The target is an anti-sigma factor antagonist from Lentzea.

Target sequence: MNALFRSDETEPLTITTHTCQGFPVTAVHGEIDMCTEELFCVVLKRQLANKPSVLVVDLRGVTFLGSSGIHVLLAGHTDAQLIGTRFAVVANQRAVLMPLSVTGLDLVFDLHHDLHEALRVHAA

Starting binder sequence: EEEEDEFEELLRYLIGQLSRDPGYKELAEILAEYRNNGVDEEELVAILEQIARRLKKESKDPVLAHIIERFLRRIRR

Computed backbone of the complex, before any changes:
Amino acid sequence: MNALFRSDETEPLTITTHTCQGFPVTAVHGEIDMCTEELFCVVLKRQLANKPSVLVVDLRGVTFLGSSGIHVLLAGHTDAQLIGTRFAVVANQRAVLMPLSVTGLDLVFDLHHDLHEALRVHAA
Amino acid sequence: EEEEDEFEELLRYLIGQLSRDPGYKELAEILAEYRNNGVDEEELVAILEQIARRLKKESKDPVLAHIIERFLRRIRR
Repeated sequence: MNALFRSDETEPLTITTHTCQGFPVTAVHGEIDMCTEELFCVVLKRQLANKPSVLVVDLRGVTFLGSSGIHVLLAGHTDAQLIGTRFAVVANQRAVLMPLSVTGLDLVFDLHHDLHEALRVHAA
Repeated sequence: EEEEDEFEELLRYLIGQLSRDPGYKELAEILAEYRNNGVDEEELVAILEQIARRLKKESKDPVLAHIIERFLRRIRR
């Protein structure tokens, strides 16, 4: 299930969805802020509606994670718990790791530095 | 040195966050002047407190309010 989602404004956000090793992966590129967070929110809701066993959110392409994007991630994590979906986040850059650390959410999220590590941990 | 690096990262993050919101652009510019010119800490604290009060008044963005609280604690110890 491969799809491309894109914003066209001055702060472009590109989101792709695909399957990697049997798990749905949502890969995000660009800036997640108040102008683009709605697209991110809609895509995550679509992916969770499929009730996968695991949803991987790959943020390695994110150049800015605004507070609204953190809110969307937390909402997605909560929604995943309610439906029994394991919610894995992939990030390795300060643009994402720093705001997550400041808010303490790096200790709440199932956070991995590498996509293959995230897939390996969730492989049954 | 690690503390100085984290202070700088938080300040850059707050400037970036606020400059993306037209309602906070002027306050973001004042914070950027602090970073570039080194205005005194009292002015920085006043600006951050103004932003936090506005966020609370508007019932807006508890994540950002939390980040600002964290920053204020580092300035005040």

All structures and changes in binding described here come from prediction, not measurement.

The first design models L64V, which appears to impair binding. Both leucine and valine at this site in binder helix 4 only graze target S67, and binder H66 gains a hydrogen bond to the backbone of target V102. These contacts do not explain the decline.

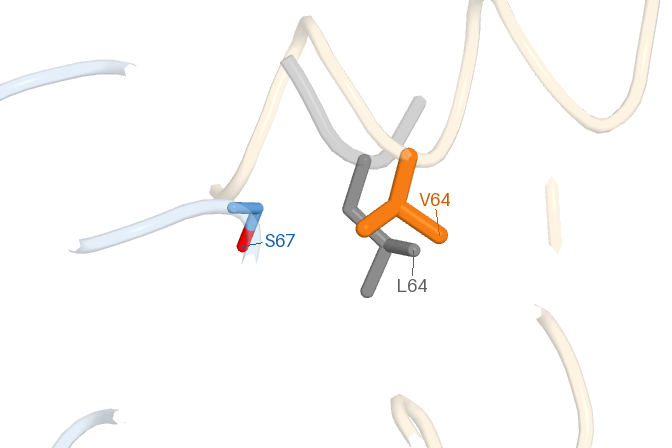
L64V near target S67, with the old side chain in gray, the new one in orange and target residues in blue. Each close-up shows one of several predicted models, with close polar atoms joined by dashes; the text goes by what most predictions agree on, which may be fewer bonds.

Carrying Y13H, the modeled complex appears far less stable than the parent. Y13, in binder helix 1, rests against target F64, M98 and P99 and hydrogen-bonds to the backbones of L65 and S67. The histidine design cannot be placed reliably, perhaps because its smaller, more polar ring cannot fill this hydrophobic site.

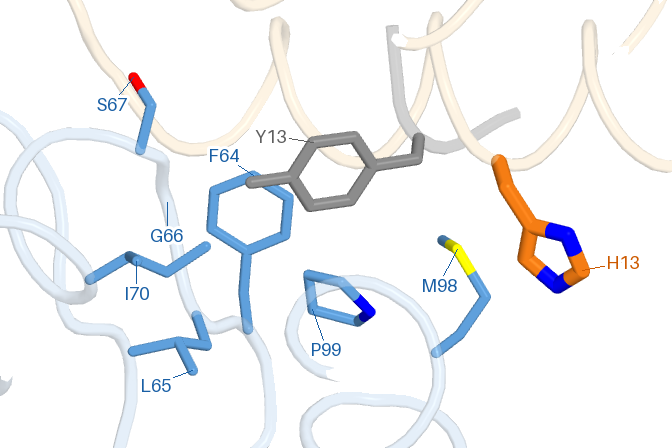
Y13H laid onto the parent's pose, with target F64, L65, S67, M98 and P99.

Relative to the parent, Q17T/R20N/D61T gives a far poorer predicted binder, with no dependable pose. In the parent, binder Q17 and D61 hydrogen-bond to target S67, while binder R20 forms salt bridges with target E31 and D33. Shorter or uncharged replacements may dismantle this polar network, though their separate effects are unknown.

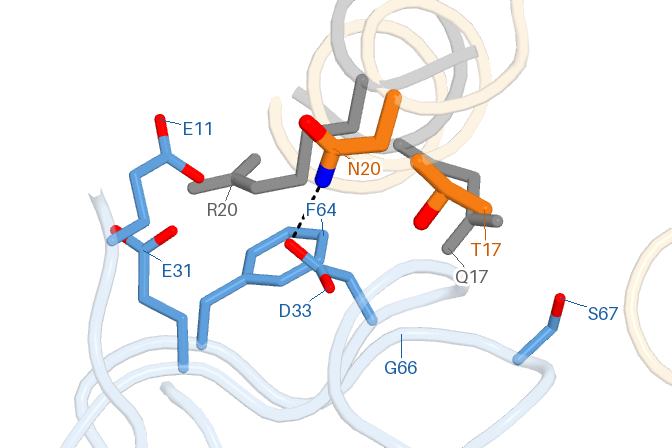
Q17T and R20N with target E31, D33, F64 and S67.

With R20Y/D21L/L64Q, predicted binding is greatly diminished, and the pose is again uncertain. Tyrosine cannot replace the salt bridges of binder R20. Losing that charge is a plausible cause shared with the previous design, but binder D21, against target M34, and binder L64 change too.

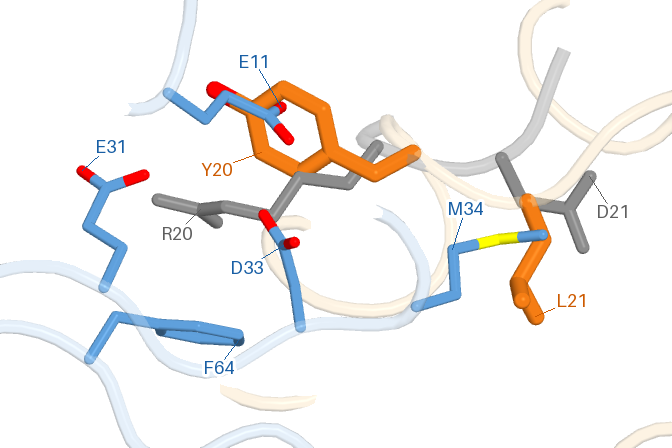
R20Y and D21L laid onto the parent's pose, with target E31, D33, M34 and F64.

The calculation places G16D above the parent. Glycine in binder helix 1 hardly reaches target F64, whereas aspartate lies against it, and binder Q17 now meets that ring too. The benefit may come from added contact and from replacing a flexible glycine within a helix. G16D is carried forward.

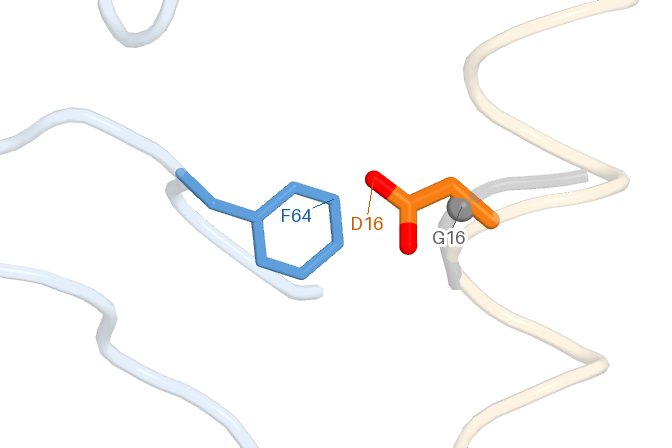
G16D beside target F64.

Modeling E33K/V63I/I67A suggests impaired binding. Binder position 33 has no lasting contact with the target either way, and I63 adds target H71 to the valine's contacts with S67 and I70. Binder I67 sits against target V102 and T103, which alanine scarcely reaches. That lost packing is the likeliest cost, although it is not isolated.

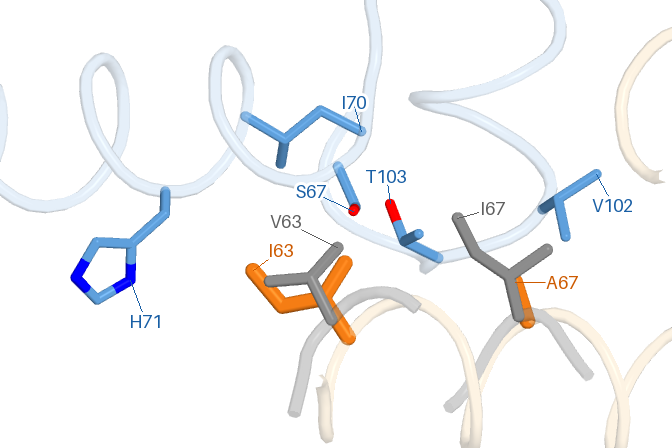
V63I and I67A with target S67, I70, H71, V102 and T103.

With D21E, the modeled complex appears less stable than the parent. The binder's loop aspartate lies against target M34, while glutamate only brushes it and binder P22 takes up the contact. As the charge is unchanged, the shorter side chain may simply fit this loop better.

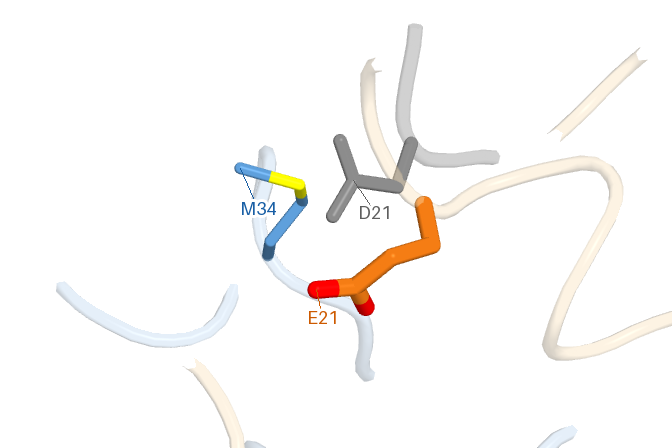
D21E beside target M34.

Y13W makes the design a better predicted binder. Tryptophan keeps the contacts with target F64 and M98 and the hydrogen bond to the L65 backbone. It gains target G66 and gives up P99, while binder Q17 loses touch with F64. The larger ring probably covers this site more fully. Y13W joins G16D in the parent.

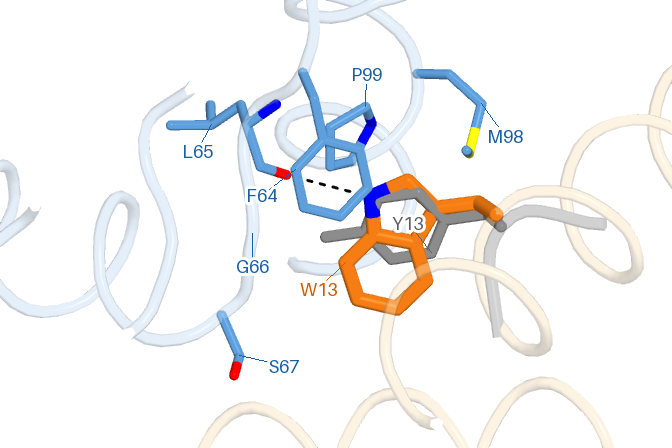
Y13W among target F64, L65, G66, M98 and P99.

Next comes L10I/Q17N/R53V, which leaves predicted binding about the same. Binder I10 keeps target V102 but loses M98. Binder N17 preserves the hydrogen bonds to the side chain and backbone of target S67 and adds contact with F64, while position 53 stays off the interface. Binder W13 gains target S67 and P99, and binder V63 gains H71. Gains and losses may cancel, and the parent is retained.

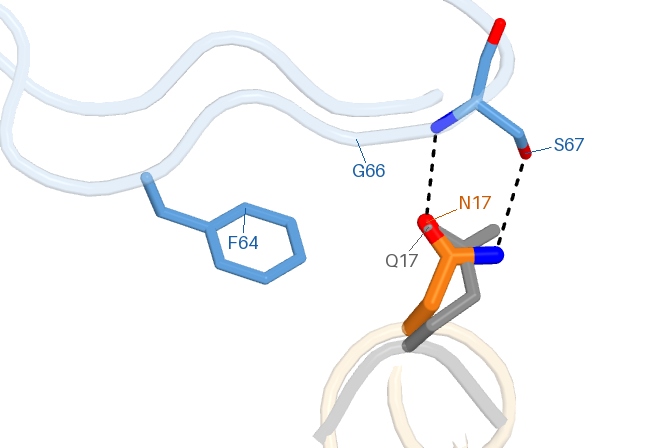
Q17N with target F64, G66 and S67.

W13A ranks far below the parent in the calculation and yields no trustworthy pose. A methyl group cannot replace the indole that spans target F64, G66 and M98. Together with Y13H, this suggests that the interface depends on a large aromatic residue here.

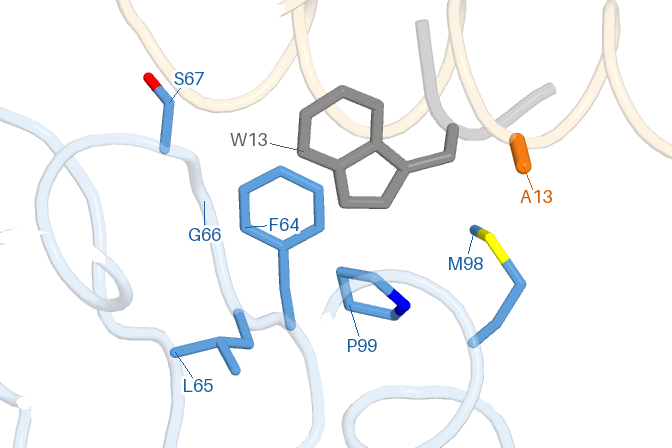
W13A laid onto the parent's pose, with target F64, L65, G66, M98 and P99.

The model of L10I/H66L/R73A shows enhanced binding. Binder I10 this time holds both target M98 and V102, and binder W13 again gains target S67 and P99. Binder L66 settles against target T103, which histidine only skims in the parent, and position 73 makes no consistent contact. Better nonpolar packing is a reasonable explanation, but no single substitution can be credited. All three are carried forward.

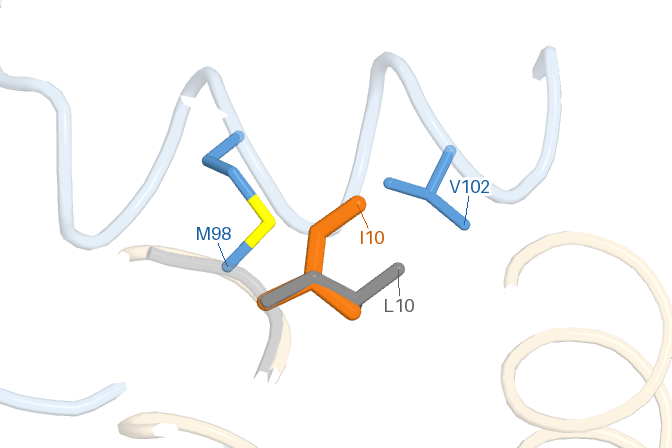
L10I against target M98 and V102.

Carrying Q17R, the predicted complex appears less stable than the parent. Arginine keeps a hydrogen bond to the side chain of target S67 but loses the one to its backbone. Unlike an amide, it cannot accept a hydrogen bond, which may matter here. A new contact between binder R70 and target T103 does not appear to compensate.

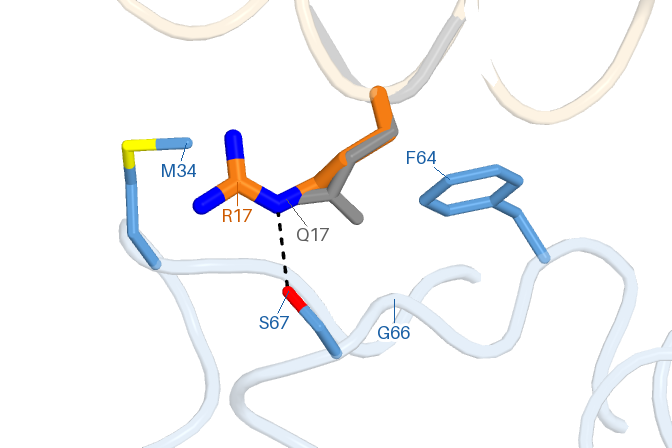
Q17R with target M34, F64, G66 and S67.

Q17L gives a poorer predicted binder than the parent. Leucine lies against target F64 and G66 but cannot hydrogen-bond to S67. Binder W13 also loses target S67, while binder R70 gains T103. Nonpolar contact seems an inadequate trade for the hydrogen bonds that both glutamine and asparagine make.

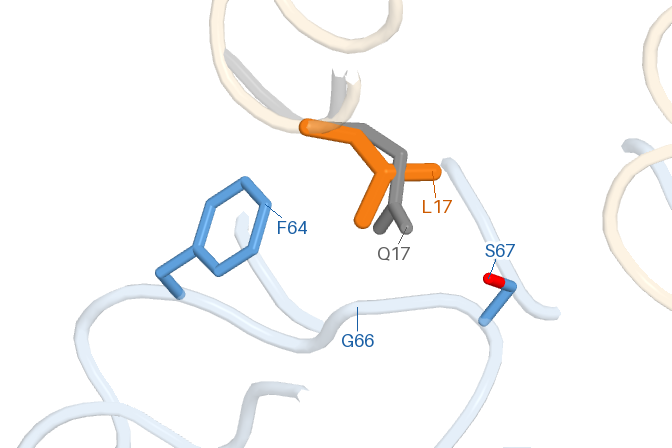
Q17L with target F64, G66 and S67.

With I10Y, computed binding is diminished. Isoleucine spans target M98 and V102, whereas tyrosine keeps only V102, and binder W13 loses target S67. The bulky ring may fit poorly here and disturb the tryptophan one helical turn away.

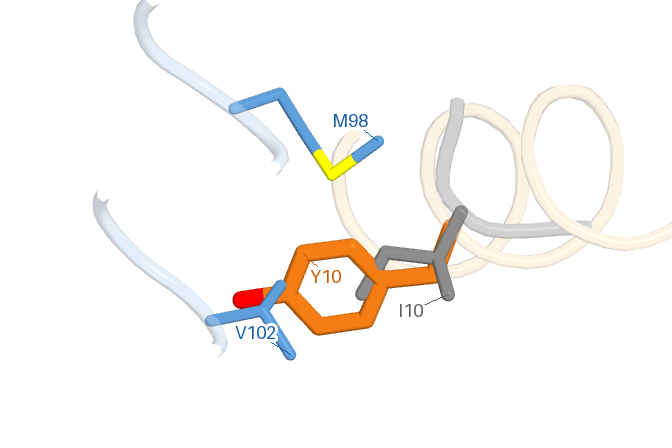
I10Y with target M98 and V102.

The calculation places V63I alone about level with the parent, which is retained. Both side chains now meet target S67, I70 and H71, so the extra carbon reaches no new partner, and binder W13 loses target S67. This tolerance, albeit in a later parent, points further toward I67A as the liability in E33K/V63I/I67A.

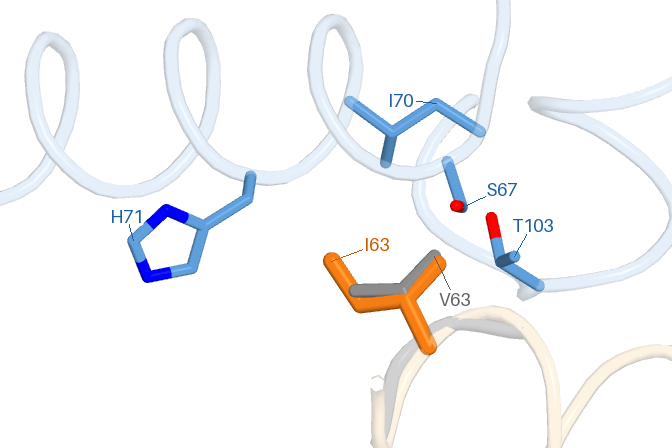
V63I with target S67, I70, H71 and T103.

D16E appears to leave modeled binding essentially unaffected. Glutamate rests against target F64 as aspartate does, so this position seems to accept either length. The parent keeps D16.

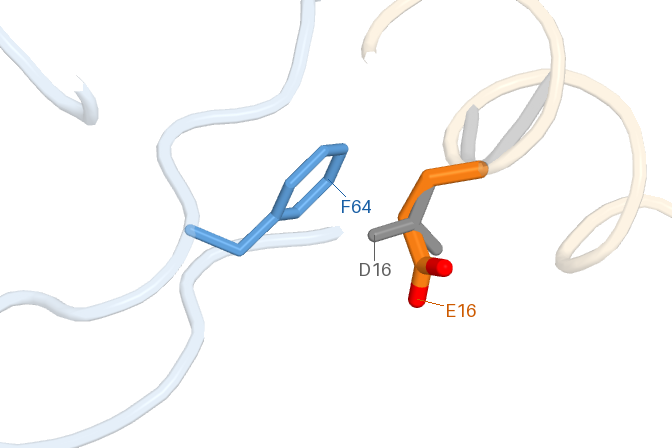
D16E beside target F64.

With L64A/I67A/R70N, the predicted complex appears less stable than the parent. Binder position 64 remains marginal, and A67 again falls short of target V102 and T103. Binder R70 lies along target V102 and hydrogen-bonds to the backbones of V102 and T103, whereas asparagine keeps only the bond to V102. Binder Q17 gains contact with target G66 and S67, but the thinner coverage by helix 4 probably outweighs this.

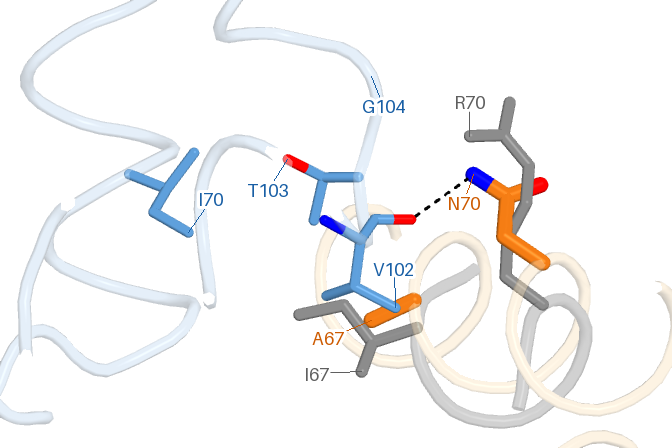
I67A and R70N with target I70, V102, T103 and G104.

The best design overall carries L10I/Y13W/G16D/H66L/R73A. It is predicted to bind far better than the starting design, and its interface is modeled with confidence.

Final binder sequence: EEEEDEFEEILRWLIDQLSRDPGYKELAEILAEYRNNGVDEEELVAILEQIARRLKKESKDPVLALIIERFLARIRR

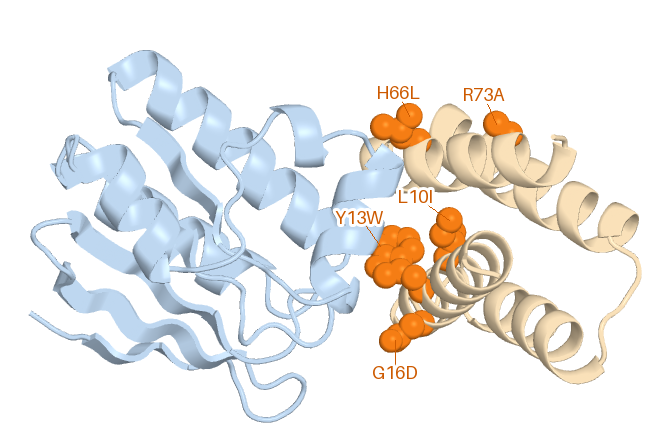
The final complex, with the target in pale blue, the binder in pale orange and side chains that differ from the start as orange spheres.

The predictions favor a binder that covers this target's hydrophobic surface with two helices and satisfies the polar groups beside it. In helix 1, position 13 needs a large aromatic residue, preferably tryptophan, spanning target F64, M98 and P99 and hydrogen-bonding to the L65 backbone. Binder position 10 suits an aliphatic residue against target M98 and V102, and position 16 does better with aspartate or glutamate than glycine beside target F64.

For the polar contacts, the models favor an amide at binder position 17 to engage target S67, and aspartate at 21 beside target M34. Binder R20, paired with target E31 and D33, and binder D61, bonded to S67, seem worth keeping, though they are only changed in combination. The salt bridge from binder E9 to target R94 persists but is untested.

In helix 4, valine or isoleucine at 63 suits target I70 and H71. Binder L66, I67 and R70 cover target V102 and T103, although the evidence for each comes from combined substitutions. The predictions argue against histidine or alanine at binder position 13, tyrosine at 10, arginine or leucine at 17, glutamate at 21 and valine at 64, and more tentatively against removing the charge at 20 or shortening the side chains at 67 and 70.